# A nanobody against an HD domain-containing protein

The target, an HD domain-containing protein from Gammaproteobacteria: MNMIDKAREFAIERHGNQSYGQHPYWVHLDDVAKLAADFGERAVVISYLHDVVEDTPTTIKEIQENFSEFVADCVEIVTDEPGETRKLRKAKTYKKMASVHGELELALIVKAADRLANIKASLVNRSKKHMNMYQSEHDCFKKSAYRPGLCEALWSEMDKLIDKTKLQK

The starting nanobody: QVKLEESGGGLVQAGGSLRLSCAASGRTDSVDRTGWFRQTPGKERELVAAIGGGGGSAHYADSVKGRFTISRDNAKSTVYLQMNSLKPEDTAVYYCAAHIFALDDRYWGPGTQVTVSS

Predicted structure:
């Protein structure tokens, strides 16, 4: 069993019956993996694992033991920091991501893919409240996670969707 | 924002029952999943049970299957955990958590203590 299939099966098992709107959670995982597919096998592996620590009892140590230290480090980067409010949690996470350089920038690609997938799902479900939140966060998120030359197509699409929502306001 | 408030914890003898409630307020229309986690000092939190946003499928940890039942009252924005046949090893702080659809966010309640005496 290749590492992508292993990661997908692991994540589906750990997320169990968690939903993503009207769909099983694995639909979201597949969406993120598709957006990350051009960036290599490890990007797809991390995409499937990106929420297992946040949403399940899975630990970073379990990911390290089952996959690798590199994959575990990337999952840690994409996992939100603790805090009482969304604003506080995201501010701490953005600070963490801002310090990421080198090979670990693969985590930033996955985080961008994840956010783009969530923006698309929010648009499909016509959630103006979600889109307002993403609009308000976009500049800080981009300042933290964007790197010139890294996943430009994902950022270009995200920028367009954020701008389109402003016009429909 | 979603705000969660747990209630129903307390002291109970082994073999007894408790019913926990997790009342949600605020932006509850986007809640996809509500779960109960528990944590003892020095250990990582453990998923106990979870239920989907529409009151659909429930998921249980193996250690509580057949003893605990999770349910949802959407009209009251409340999720319940019925805990039967309680054992001393069920002693923990129980937290509810709500996953928000397509927002990459989770909200947690402050927790409620459950103590099962032998």

## The site

The target offered mixed chemistry: a loop running from Asn17 to Gly21, an acidic group of Asp51, Glu54 and Asp55, basic residues including Arg86, Arg89, Lys90 and Lys111, and a helical surface bearing Ala121, His130 and Met133. The starting nanobody reached these mainly through CDR1 and CDR3. Residues are numbered sequentially along each chain, without an antibody scheme.

All structures and binding outcomes here were computational predictions, and none was measured.

## A58G and H99K

Predicted affinity increased greatly over the starting design with A58G in CDR2 and H99K in CDR3. The binder's His99 had only grazed the target, whereas Lys99 formed salt bridges with target Asp51 and Asp55 and a hydrogen bond to Tyr25. Gly58 gave up alanine's faint contact with target Asn17.

A long, positive side chain reaching acidic residues was the likeliest explanation, although the mutations were not separated and the pose also shifted. Binder Asp32 gained a backbone-to-backbone hydrogen bond with target Ser19, while binder Arg106 lost its salt bridges to Asp51 and Glu54. This mutant became the incumbent, the best design so far and the base for further mutation.

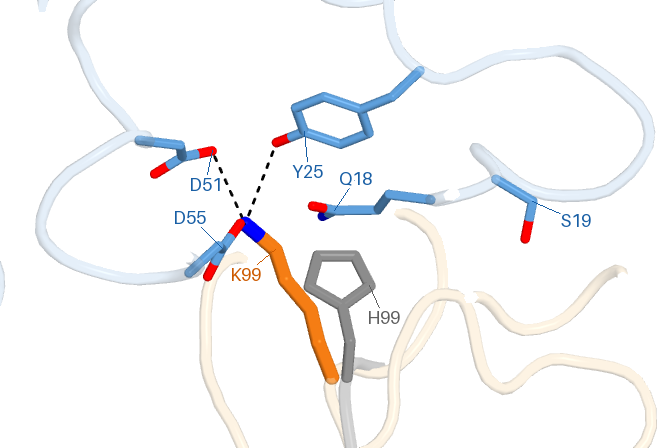
H99K beside target Tyr25, Asp51 and Asp55, with the old side chain gray, the new one orange and target residues blue. Each close-up shows one of several predicted models, with close polar atoms joined by dashes; the text counts only contacts that most of the models share.

## D32K and R106G

D32K with R106G made predicted binding far weaker. In the incumbent, Asp32 hydrogen-bonded to target Ser19 and the Gly21 backbone, and Arg106 formed a salt bridge with target Asp55. A lysine side chain cannot accept hydrogen bonds as aspartate does, and glycine offers no charge. Either loss might have mattered, but the mutant could not be placed reliably.

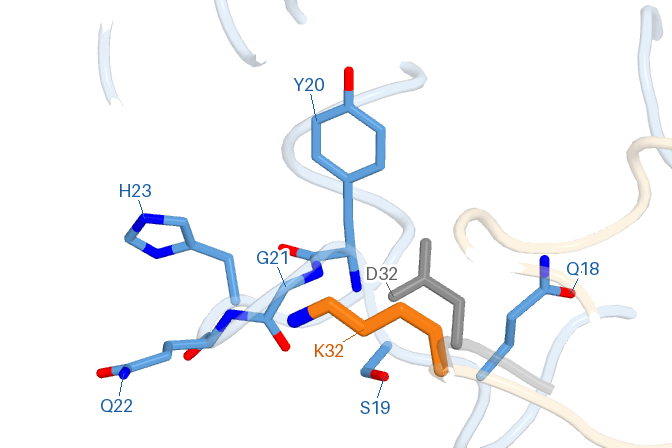
D32K laid onto the incumbent's pose, near target Ser19, Tyr20 and Gly21.

## G54Y and D105W

The modelled interface deteriorated sharply with G54Y and D105W, and no dependable pose emerged. Binder Asp105 had formed salt bridges with target Arg86 and Arg89, which a bulky, neutral tryptophan could not reproduce. Binder Gly54 had only brushed target Asn17 and Ser19, but tyrosine may have crowded that loop.

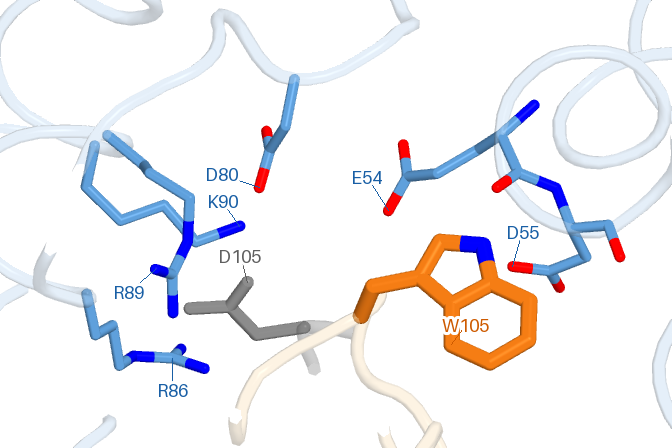
D105W overlaid on the incumbent's pose, with target Arg86, Arg89 and Lys90.

## D105A and R106E

Combining D105A and R106E gave much lower predicted affinity. Alanine removed the charge facing target Arg86 and Arg89, while glutamate put a negative charge where arginine had met target Glu54 and Asp55. The pose was uncertain, so disrupted charge pairing remained an inference from the incumbent.

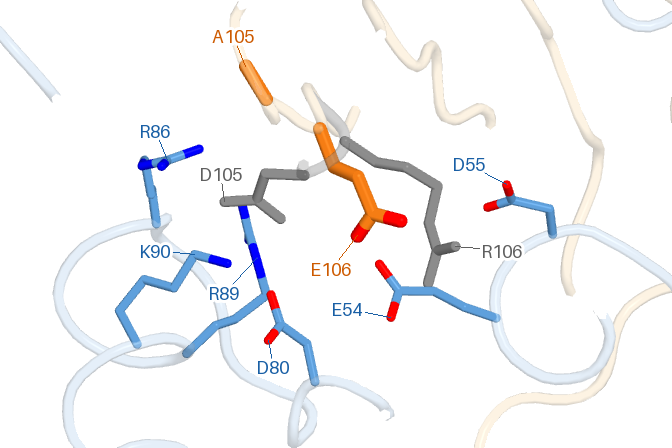
D105A and R106E set on the incumbent's pose, among target Glu54, Asp55, Arg86 and Arg89.

## D29G and R33A

With D29G and R33A in CDR1, predicted affinity increased. Position 29 had no consistent target contact before or after. Arg33 had hydrogen-bonded to target Gln18 and the backbones of His15 and Asp55, whereas Ala33 kept only the packing against Gln18. Elsewhere, binder His59 gained packing on target Arg14 and a hydrogen bond to its backbone, and binder Lys99 lost its bond to Tyr25.

Trimming the arginine may have let CDR2 settle against the target, though neither mutation was tested alone. This mutant became the incumbent, retaining A58G and H99K.

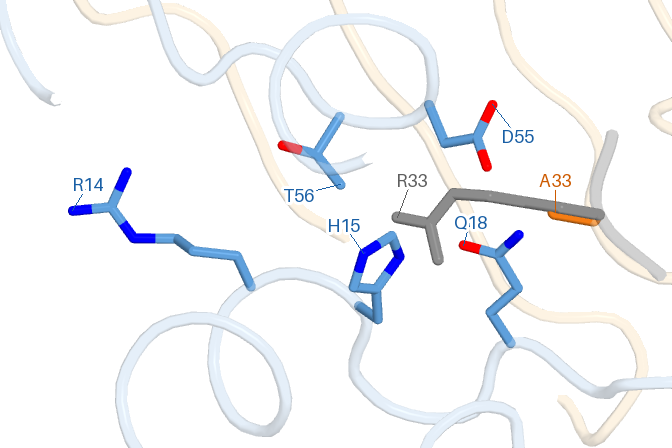
R33A with target Arg14, His15, Gln18 and Asp55.

## V31K and L103P

Predicted binding was far weaker after V31K and L103P. Binder Leu103 had rested against target His130 and Met133, while binder Val31 only skimmed Ser19. Proline restricts the backbone and might have distorted CDR3, but without a trustworthy pose the new lysine could not be excluded as a cause.

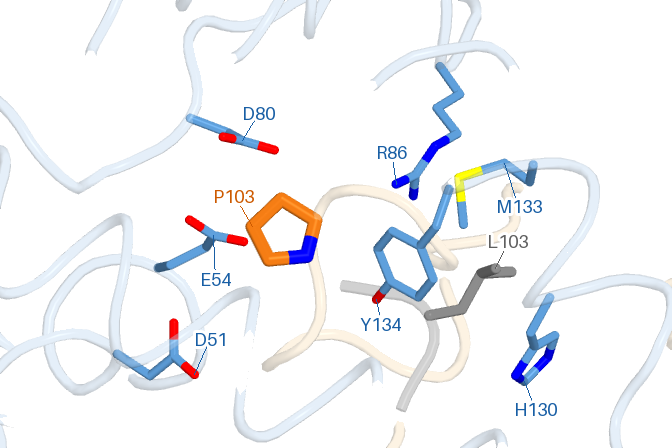
L103P superimposed on the incumbent's pose, near target Arg86, His130 and Met133.

## G52T and Y107F

G52T and Y107F caused a large decrease in predicted affinity. Thr52 packed against target Asn17 and Gln18, which glycine had hardly reached, and Phe107 made faint contact with target Arg86 and Arg89, where tyrosine had no steady partner. However, binder Gly54 and Asp32 lost their backbone-to-backbone hydrogen bonds with target Asn17 and Ser19, respectively. Extra bulk at position 52 may have disturbed the close fit of the backbones.

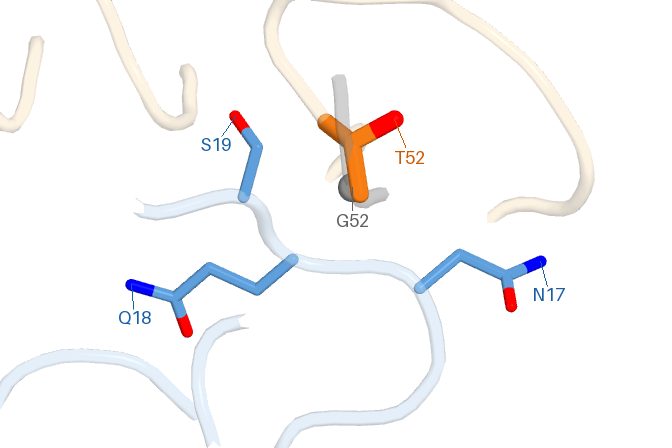
G52T beside target Asn17, Gln18 and Ser19.

## G56F and F101L

The mutant carrying G56F and F101L had much lower predicted affinity and could not be positioned with confidence. Binder Phe101 had lain against target Tyr20, Gly21, Ala121 and Asn125, a surface that leucine might cover less well than a broad, flat ring. Phe56 also added bulk where glycine had lightly touched target Asn17.

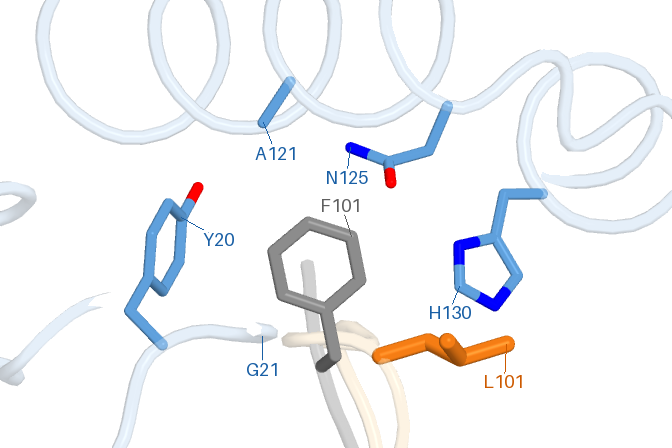
F101L laid onto the incumbent's pose, among target Tyr20, Gly21, Ala121 and Asn125.

## H59L and L103V

H59L with L103V left predicted affinity essentially unchanged. Val103 still packed against target His130 and Met133, although the backbone hydrogen bond to Arg86 disappeared. Leu59 lost histidine's hydrogen bond to target Arg14 and made only glancing contacts. Those bonds therefore seemed dispensable, at least in this combination. The incumbent was kept.

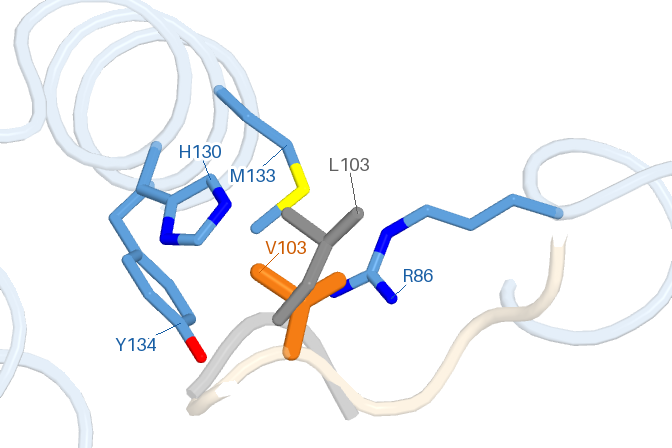
L103V with target Arg86, His130, Met133 and Tyr134.

## R106S and Y107S

Predicted binding became far weaker with R106S and Y107S, and the pose was unresolved. Binder Arg106 had bonded to the backbone of target Glu54 and paired with Asp55, using reach and charge that serine lacks. Binder Tyr107 had no lasting target contact, making the arginine the more plausible loss, though tyrosine could have supported CDR3 itself.

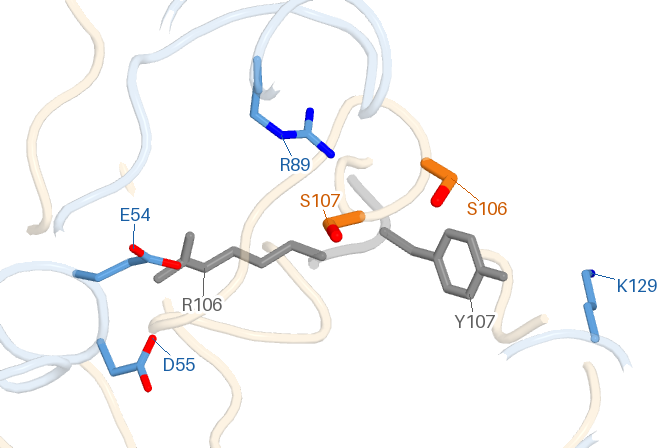
R106S and Y107S overlaid on the incumbent's pose, near target Glu54, Asp55 and Arg89.

## D32V and D105E

D32V and D105E lowered predicted affinity steeply, leaving no reliable pose. Valine could not replace the side-chain hydrogen bonds from binder Asp32 to target Ser19 and Gly21. Glu105 kept the charge suited to target Arg86 and Arg89 but was longer, and this pair could not show whether that alone was tolerable.

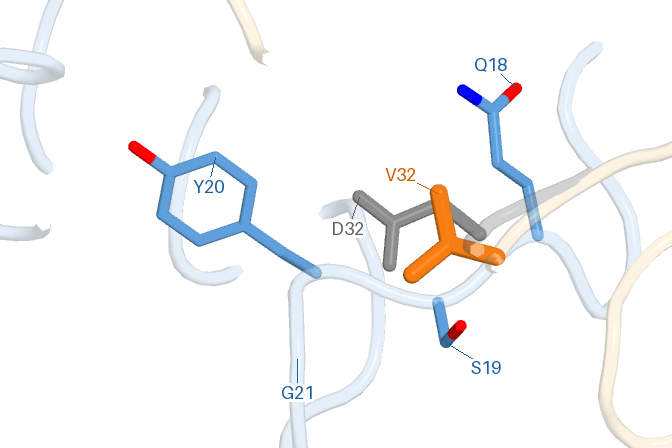
D32V set on the incumbent's pose, beside target Ser19, Tyr20 and Gly21.

## F101G and A102F

The modelled interface deteriorated severely with F101G and A102F. Glycine removed the ring lying against target Tyr20 and its neighbours, while phenylalanine enlarged a residue whose backbone had hydrogen-bonded to target Ser122 and Tyr134. Moving the ring along CDR3 apparently did not compensate, although no convincing pose was available to show why.

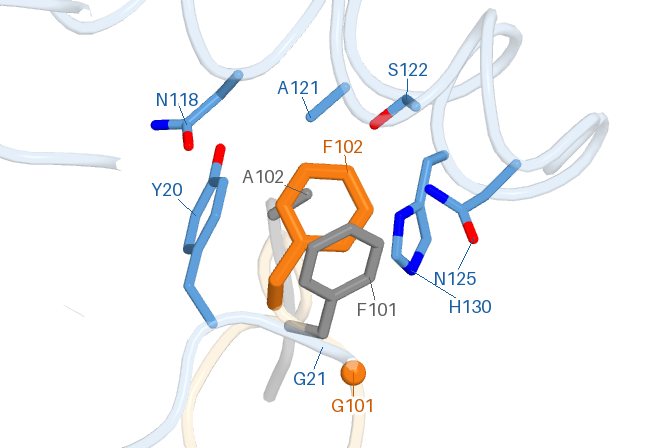
F101G and A102F superimposed on the incumbent's pose, with target Tyr20, Ala121, Ser122 and Asn125.

## G55N and A102M

Predicted affinity was far lower with G55N and A102M. Asn55 preserved the backbone hydrogen bond to target Asn17. Met102 gained packing against target Ala121, Ser122, Asn125 and His130, but lost the backbone bond to Ser122. Binder Phe101 also lost its packing on Ala121, and binder Gly54 its bond to Asn17. The larger side chains may have displaced more useful contacts than they added.

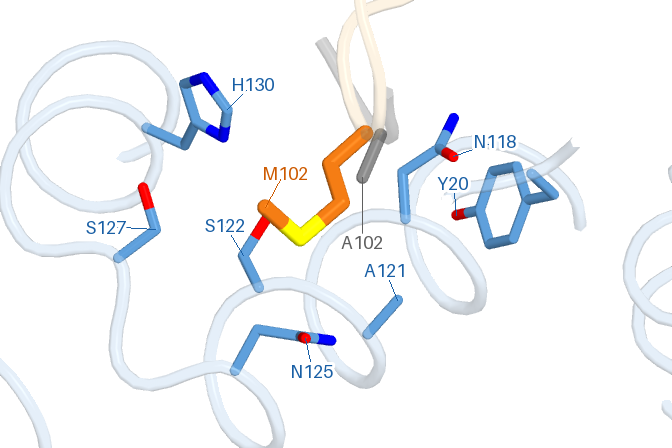
A102M among target Ala121, Ser122, Asn125 and His130.

## G52S and L103F

Together, G52S and L103F made predicted binding much weaker. Ser52 added a hydrogen bond to the backbone of target Asn17, yet binder Gly54 and Gly55 lost theirs to that residue, and His59 lost its bond to target Arg14. Phe103 packed against target Arg86, His130 and Met133 without leucine's backbone bond to Arg86. As with threonine, a side chain at position 52 seemed to unsettle CDR2, though the larger ring at 103 may have contributed.

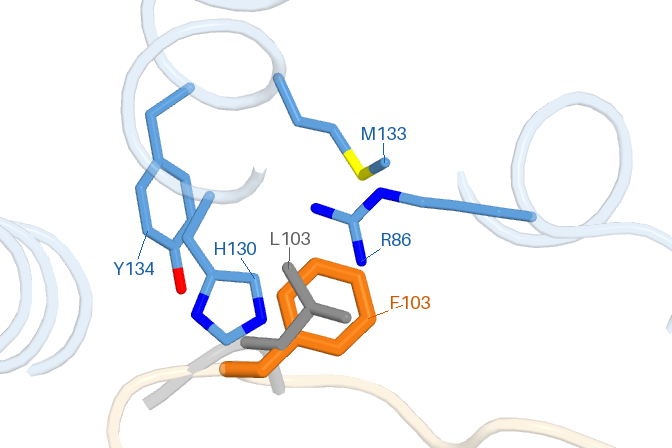
L103F beside target Arg86, His130, Met133 and Tyr134.

## F101K and A102H

A large drop in predicted affinity followed F101K and A102H. Lys101 merely grazed target Tyr20, forfeiting the ring's broad packing. His102 packed against Tyr20 but lacked alanine's backbone bonds to target Ser122 and Tyr134. These polar replacements probably fitted the surface poorly, and the incumbent stood.

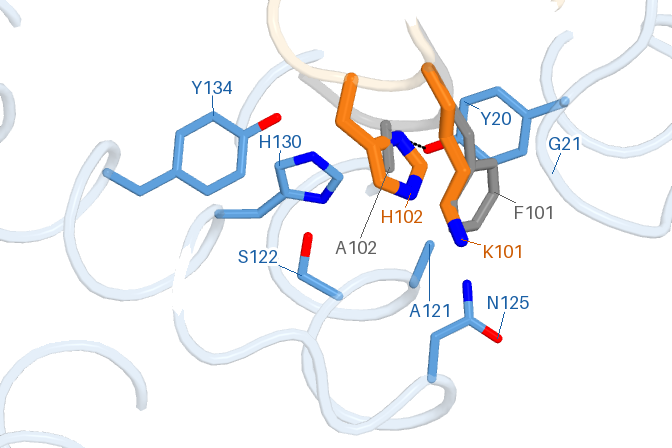
F101K and A102H with target Tyr20, Ala121, Ser122 and Tyr134.

## The final design

The best design carried D29G, R33A, A58G and H99K, with a confidently modelled interface and far higher predicted affinity than the start.

Its sequence: QVKLEESGGGLVQAGGSLRLSCAASGRTGSVDATGWFRQTPGKERELVAAIGGGGGSGHYADSVKGRFTISRDNAKSTVYLQMNSLKPEDTAVYYCAAKIFALDDRYWGPGTQVTVSS

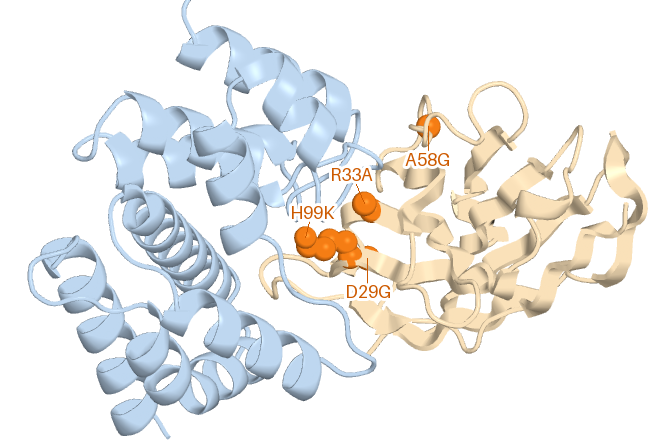
The final complex, with the target pale blue, the binder pale orange and side chains that differ from the start as orange spheres.

## What this target wants from a binder

The predictions favored a CDR3 whose charges matched the site. Positive Lys99 and Arg106 met target Asp55, and negative Asp105 met target Arg86 and Arg89. Binder Asp104, never mutated, paired with target Lys90 and Lys111 despite acidic neighbours. Within the same loop, the favored pattern was an aromatic ring at 101, a small residue at 102 with its backbone free to bond, and an aliphatic leucine or valine at 103 against target His130 and Met133.

Along the target's Asn17 to Gly21 loop, the predictions favored a hydrogen-bonding aspartate at binder position 32, alanine at 33, and a glycine-rich CDR2 able to bring its backbone close.

They disfavored removing or reversing the charges at 105 and 106, losing the ring at 101, placing proline at 103, and enlarging 52 or 102, where extra packing came with lost backbone hydrogen bonds. Because every mutant carried paired mutations, these preferences for single positions remained inferences.